# A minibinder against an Actinoplanes ADP-ribose pyrophosphatase

The binder covered a largely hydrophobic stretch of β-strands on the Actinoplanes ADP-ribose pyrophosphatase, bordered by loops and the target's C-terminal segment. Structures and binding outcomes alike were computed, and none was measured.

Target sequence: MTRPVVGVGLILVDPEGRVLLGRRVKAGEAPTWCLPGGHVEGGETIEQAAAREAAEEAGIDGTRPEVIAIGVRTAGSGLTAAAVATWPGIPPRALEPDVLNDWGWYAPDDLPDPLYPPSAMSLTVWRGLPPPDGWRVYPVS

Starting minibinder, 87 residues: DRDRRRDDDDDLRELERIYREAVPRVEQLRQAVRRFPPRLRKALFRDILRFNFGPIGDEDRDHLIELFLRRFDQDADWRDDDDRRRQ

Predicted complex (target, then binder):
């Protein structure tokens, strides 16, 4: 399983319309802000992967993600689904702090910088903005 | 001539590798794109092959795309079966 390269980012939306982002802090990479998410594993749907990753990374069970777009990265390699869910009200925890921590809620017009590129693509699409450079985006109606 | 046969075998192995690596992606996308019209699904698969895999000749790429589309034709919700049978 060298290249199960479909990833998913989950846009969790709270009652004020803010989204959940954490600080991505992998060794050897400059820190970025990113959505809960990860690779889709064998035997699961994209929606199931999004829900699983929110639980594993942030301790947020009970999400019901819906895929809103598929993005194909055109500079390099990458294939990412953007998904959205209503936040179920469970406070986020940093369950994988060596990789992803400092969870916070951000207004869509005041997002932190820099964003992890797949998260930036997903948030841009969710906001109804033109696809960012470096991505071909396929909305799921 | 011997080198030529090895080059042909290497090309066949590379196409088989691309297929094996792409199929899981196609299957993982199945539910999310099940309501795409065929034209849009074809475009997506073409972009995946173009940008996530090495160079593929036009004929081989079109063949892979048709194989991927056939996998989705087993889902009756996204197209009338009469159209497929008339083809």

Two binder helices lay across this surface. Helix 1 met the target's V6, V40, V67, I70 and L79, while helix 2 ran past its Y138, R136 and V72 to the loop holding S77 and G78. Each variant was built on the current lead, initially the starting design, and compared with it.

## F51Y

With F51Y, predicted affinity fell sharply. The binder's F51, on helix 2, had rested against the target's V72, T74 and R136. Tyrosine kept the first two but lost R136, and the binder's A32, F36 and L40 each lost a contact, although new ones formed elsewhere. The added hydroxyl may have disturbed the fit, but the contacts did not clearly account for so large a drop. The starting design remained the current lead.

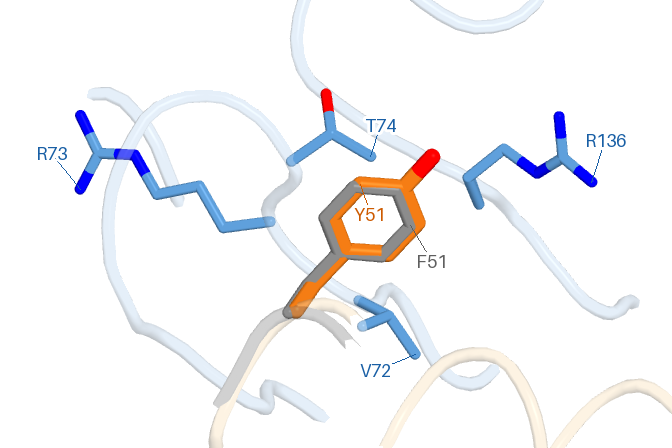
F51Y beside the target's V72, R73, T74 and R136, with the old side chain gray, the new one orange and target residues blue. Throughout, dashed lines are the polar contacts of just the one model drawn; the text goes by what most predictions agree on, which may be fewer bonds.

## R25M

R25M came out ahead in the prediction. Arginine at this helix 1 position had lain against the target's V6 and L79, and methionine kept both while adding P4. All three are nonpolar, so a flexible, uncharged side chain probably suited them better. Nearby, the binder's L29 reached the target's L79, and its N52 gained contact with the target's P4 and exchanged a hydrogen bond to S77 for simple packing. This variant became the current lead.

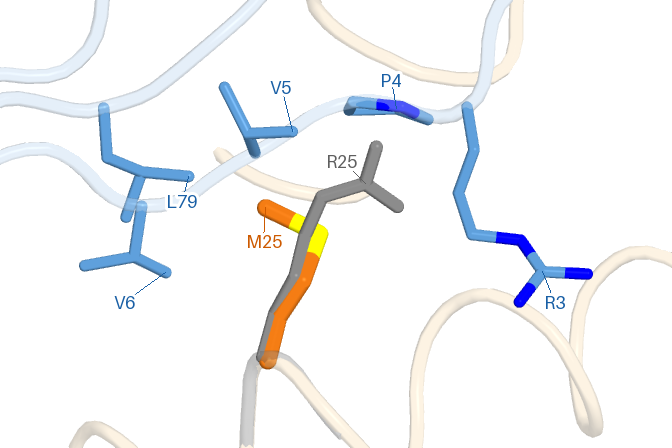
R25M with the target's R3, P4, V5, V6 and L79.

## L40Q

Predicted affinity held steady with L40Q. The binder's leucine, on helix 2, had only grazed the target's Y138, whereas glutamine hydrogen-bonded to the backbone of the target's P139. A new hydrogen bond need not bring a net gain, since both partners must give up bonds to water. The mutation was not kept at this point.

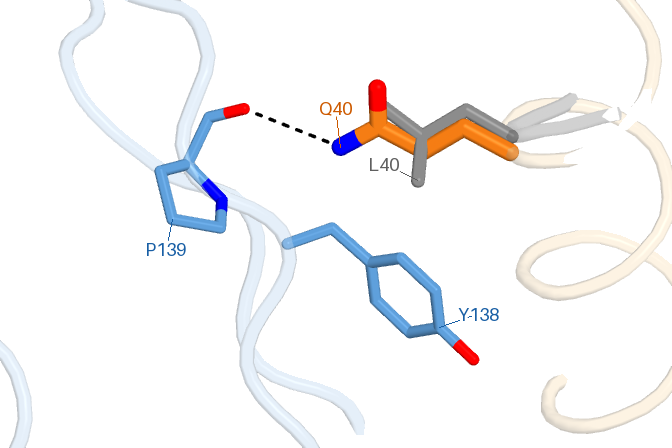
L40Q with the target's Y138 and P139.

## M25A/N52V

The pair M25A/N52V was computed to be strongly unfavorable. Alanine gave up methionine's hold on the target's P4 and L79 and only brushed V6. At the end of helix 2, the binder's N52 had touched the target's P4 and S77 and hydrogen-bonded to the G78 backbone; valine retained just a faint contact with P4. Either loss could have mattered, and the pair was dropped.

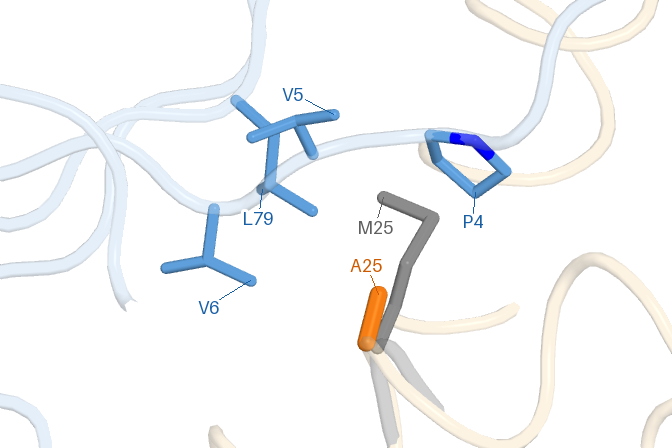
M25A with the target's P4, V5, V6 and L79.

## L44D

L44D was expected to hurt badly. The binder's L44, on helix 2, had leaned on the target's Y138, but with aspartate the complex could not be modelled reliably, so there were no new contacts to read. Burying a carboxylate against an aromatic ring on a hydrophobic surface was a plausible cause. Leucine stayed.

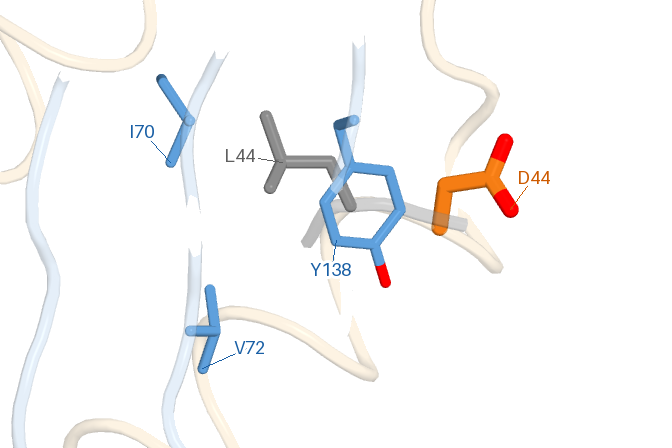
L44D with the target's I70, V72 and Y138.

## F51Y with M25 in place

Made on the current lead, F51Y left predicted affinity essentially unchanged. Tyrosine again kept the target's V72 and T74 and lost R136, so that lost contact alone could not explain the earlier drop. This time the binder's other contacts held, suggesting that the effect depended on the rest of the interface. Phenylalanine was retained.

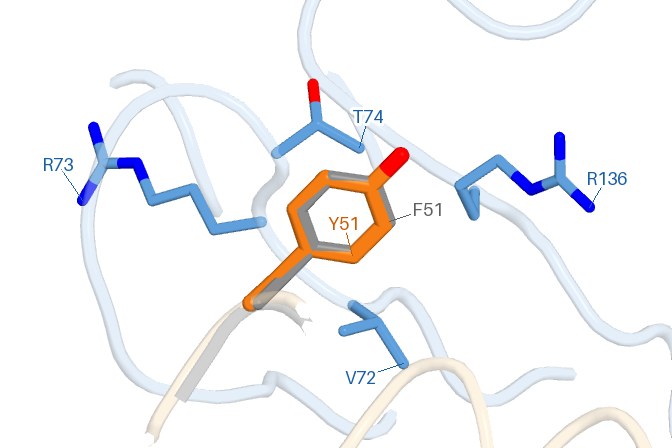
F51Y with the target's V72, R73, T74 and R136.

## Q31S/L40Q

Predicted affinity rose with Q31S/L40Q. The binder's Q31, on helix 1, had hardly reached the target's T45 and E47, whereas the shorter serine hydrogen-bonded to E47. The binder's Q40 again bonded to the target's P139 backbone. Helix 1 also gained packing, with L29, A32 and R35 meeting the target's V6, I70 and V140 respectively, while the binder's F36 lost P139.

Because L40Q alone had been neutral, the gain probably came from the serine or from the combination. Both mutations joined M25 in the current lead.

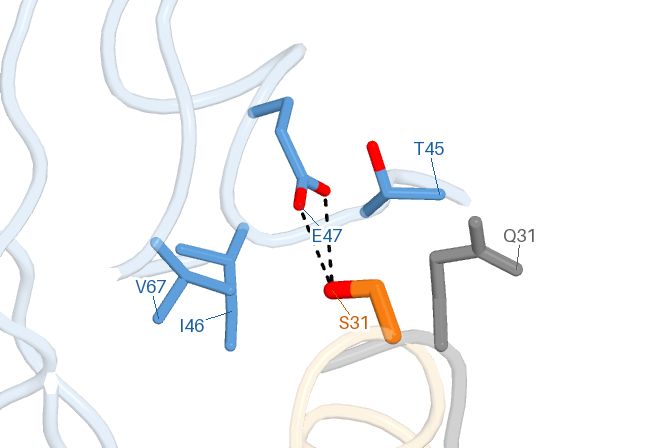
Q31S with the target's T45, I46, E47 and V67.

## Q28M/R35I

Q28M/R35I came out far behind in the prediction. The binder's Q28, on helix 1, had hydrogen-bonded to the backbone of the target's V40 and E41. Methionine touched V6 and V40 but could not replace those bonds. Further along the helix, isoleucine preserved R35's contact with the target's V140, while the binder's A32 and F36 both lost the target's I70. Losing the amide was an attractive explanation, but neither mutation was tested alone, and neither was kept.

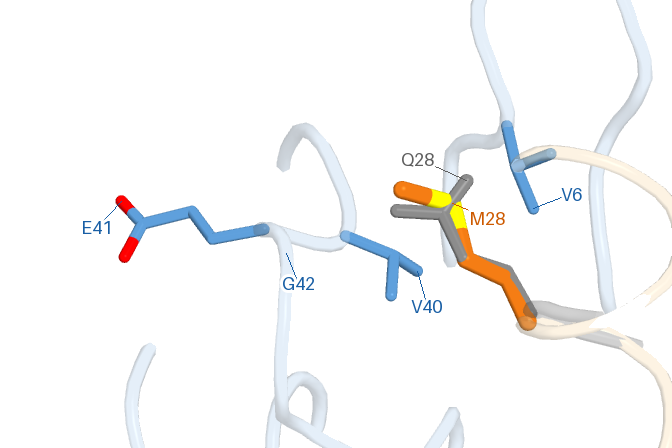
Q28M with the target's V6, V40, E41 and G42.

## N52V

On its own, N52V made predicted affinity fall steeply. Valine still met the target's P4 but lost S77 and the hydrogen bond to the G78 backbone. The whole binder shifted, pulling its M25 off the target's L79 and its Q28 off V40. The asparagine therefore seemed to help position the binder, and it was retained. This mutation might also have sufficed to explain the M25A/N52V result, leaving the cost of M25A unknown.

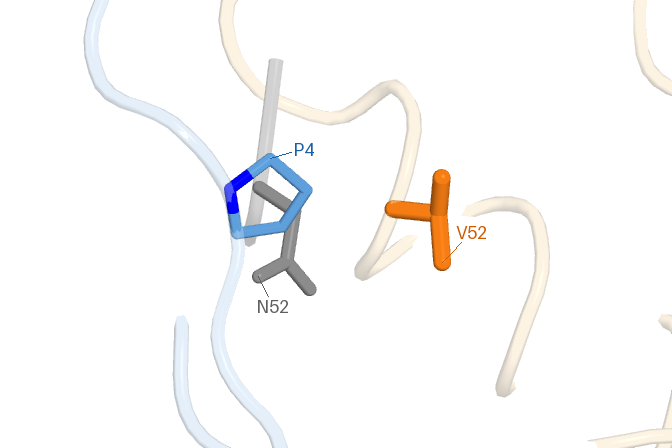
N52V near the target's P4, with the old binder superimposed on the new pose.

## I18V

I18V made no appreciable difference to predicted affinity. Neither isoleucine nor valine at this helix 1 position stayed in contact with the target, so removing a methyl group had little at the interface to disturb. The current lead stood.

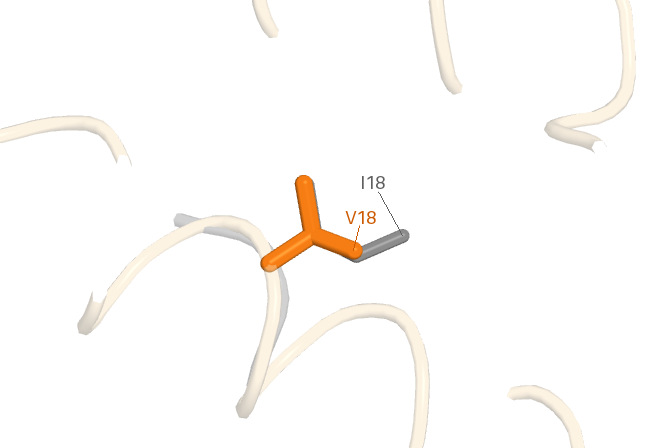
I18V, with no target residue close enough to be drawn.

## D8R/A43S

D8R/A43S came out level in the prediction. The charge reversal, early in helix 1, lay away from the interface. On helix 2, serine touched the target's Y138 as alanine had and kept the hydrogen bond to it. That bond used the binder's backbone, which probably explained why another small side chain served equally well. Neither mutation was adopted.

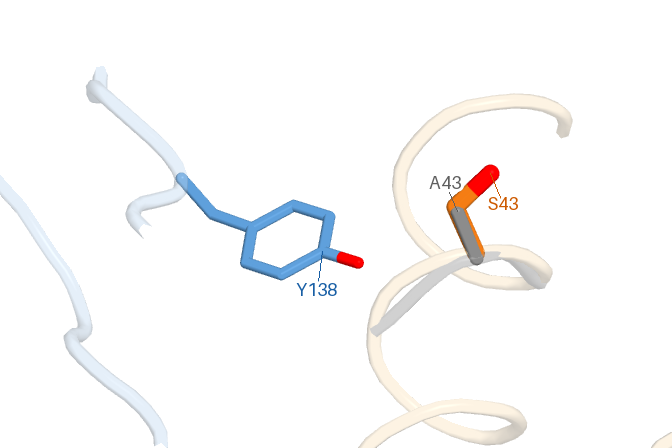
A43S with the target's Y138.

## A32G

A32G was computed to be highly unfavorable. The methyl group of the binder's A32, on helix 1, had nestled against the target's V67 and I70. Glycine lost both and only skimmed V140, and the binder's D47 lost its packing against the target's R136. The missing methyl probably left a gap, and glycine may also have loosened the helix. Alanine stayed.

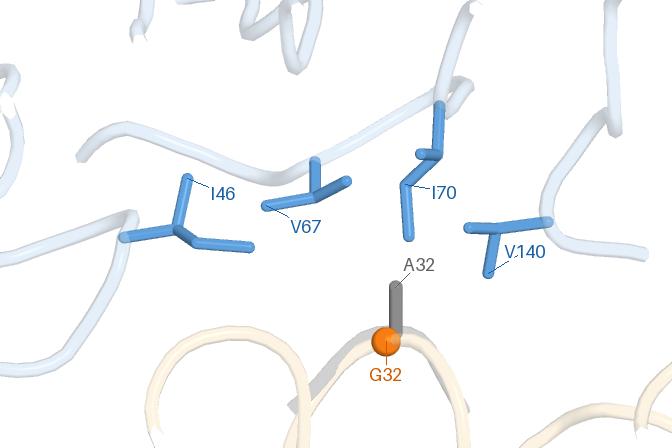
A32G with the target's I46, V67, I70 and V140.

## L29M/A32M

Predicted affinity fell with L29M/A32M. At binder position 29, on helix 1, methionine kept the target's I70 and L79 but traded V6 for I46. At position 32, it kept the target's V67 and I70 and added V140. The contacts offered no clear reason for the decline, though crowding or the cost of ordering two flexible side chains could have contributed. The pair was not carried forward.

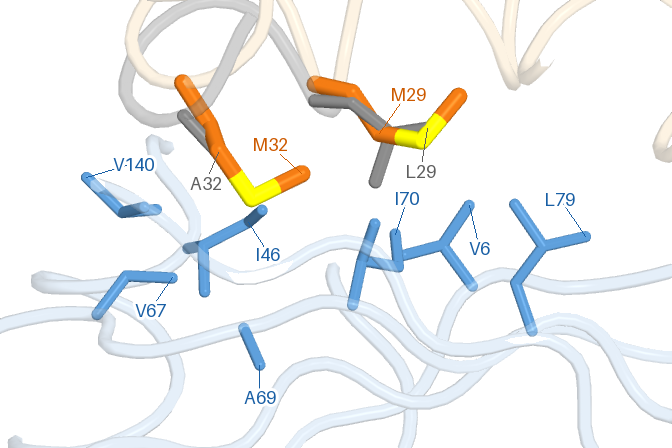
L29M/A32M with the target's V6, I46, V67, A69, I70, L79 and V140.

## Q40I/L44T

Q40I/L44T was expected to hurt considerably. Isoleucine replaced the hydrogen bond to the target's P139 backbone with a contact to Y138, and threonine touched Y138 as leucine had. Since the earlier design had tolerated leucine at binder position 40, suspicion fell on the smaller, more polar residue at 44, consistent with L44D. Both new residues are also β-branched and could have strained helix 2, so the cause remained open. Neither was kept.

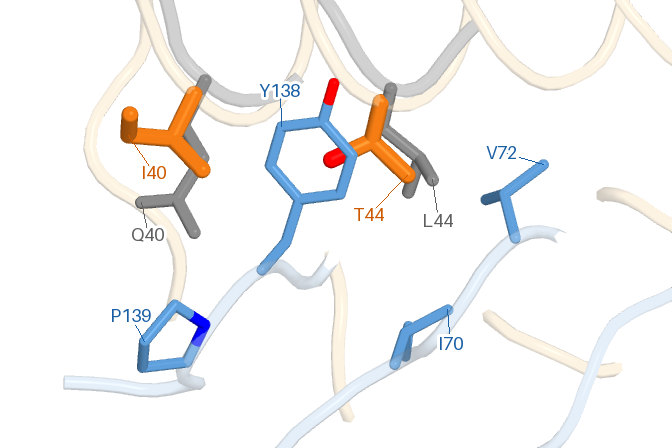
Q40I/L44T with the target's I70, V72, Y138 and P139.

## F51Q/Q74N

F51Q/Q74N was computed to be about neutral. Glutamine at binder position 51 kept the target's V72, exchanged T74 and R136 for S77 and G78, and hydrogen-bonded to the R73 and G78 backbone. The binder's R50 gained bonds to the target's R73 and T74 backbone, while its N52 lost both S77 and the G78 bond. The new polar network may have offset those losses. Binder position 74, in a loop, made no lasting target contact with either side chain. The current lead was unchanged.

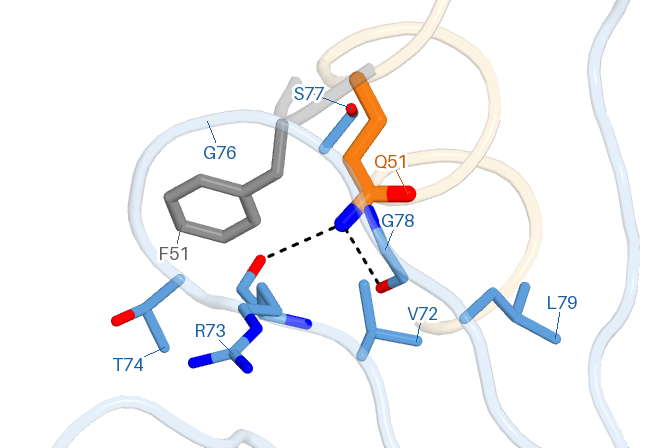
F51Q with the target's V72, R73, T74, G76, S77, G78 and L79.

## D47E/F53I

With D47E/F53I, predicted affinity dropped a long way. Glutamate on helix 2 preserved aspartate's salt bridge to the target's R136 and hydrogen bond to Y138, and also reached V72. In the loop after that helix, the binder's F53 had rested on the target's P4, whereas isoleucine merely brushed M1. The binder's A43 lost its backbone bond to Y138, and its A32 and F36 lost the target's V67 and I70 respectively. The longer acid or the missing ring may have unsettled the fit, and both mutations were discarded.

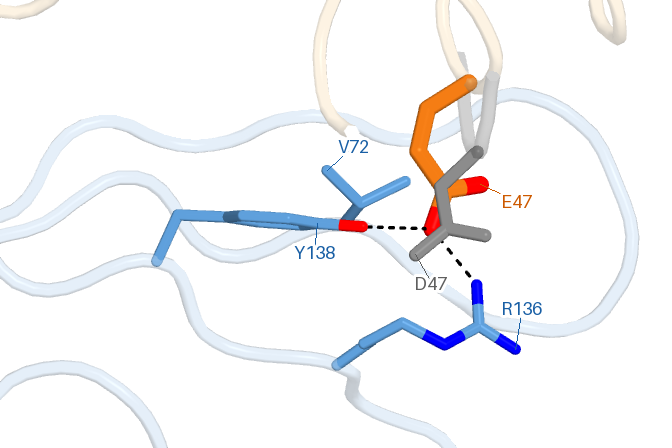
D47E with the target's V72, R136 and Y138.

## The final design and what this target wants

The best design carried R25M/Q31S/L40Q. It came out far ahead of the start in the prediction, with a confidently modelled interface.

Final sequence: DRDRRRDDDDDLRELERIYREAVPMVEQLRSAVRRFPPRQRKALFRDILRFNFGPIGDEDRDHLIELFLRRFDQDADWRDDDDRRRQ

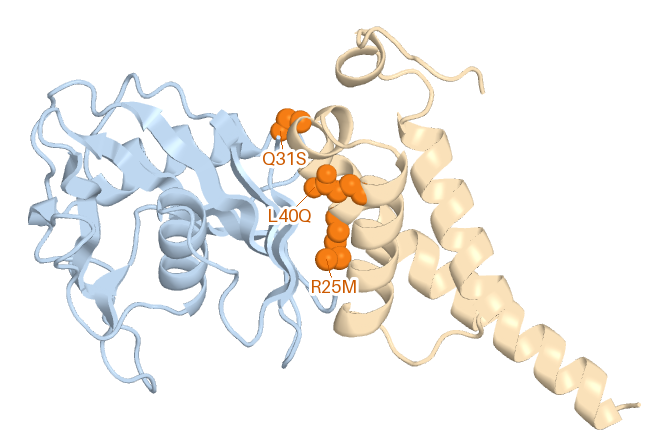
The final complex, with the target pale blue, the binder pale orange and the side chains that differ from the start as orange spheres.

The predictions favored close nonpolar packing at the centre: methionine at binder position 25 against the target's P4, V6 and L79, alanine at 32 against V67 and I70, and leucine at 44 against Y138. The binder's L29, F36, I48 and F53 completed this layer, though none was mutated alone.

Around it, they favored polar groups that reached specific partners. The binder's N52 bonded to the target's G78 backbone and S31 to the target's E47. Its Q28 bonded to the target's V40 and E41 backbone and its D47 to R136 and Y138, with evidence for these last two binder positions, and for S31, coming only from paired mutations. Binder positions 40 and 43 allowed some choice, as did 51, depending on its surroundings.

The predictions argued most directly against aspartate at 44, glycine at 32 and valine at 52, and more tentatively against methionines at both 29 and 32. Adding a contact or preserving a salt bridge was no guarantee of better predicted affinity; the packing across both helices had to be read as well.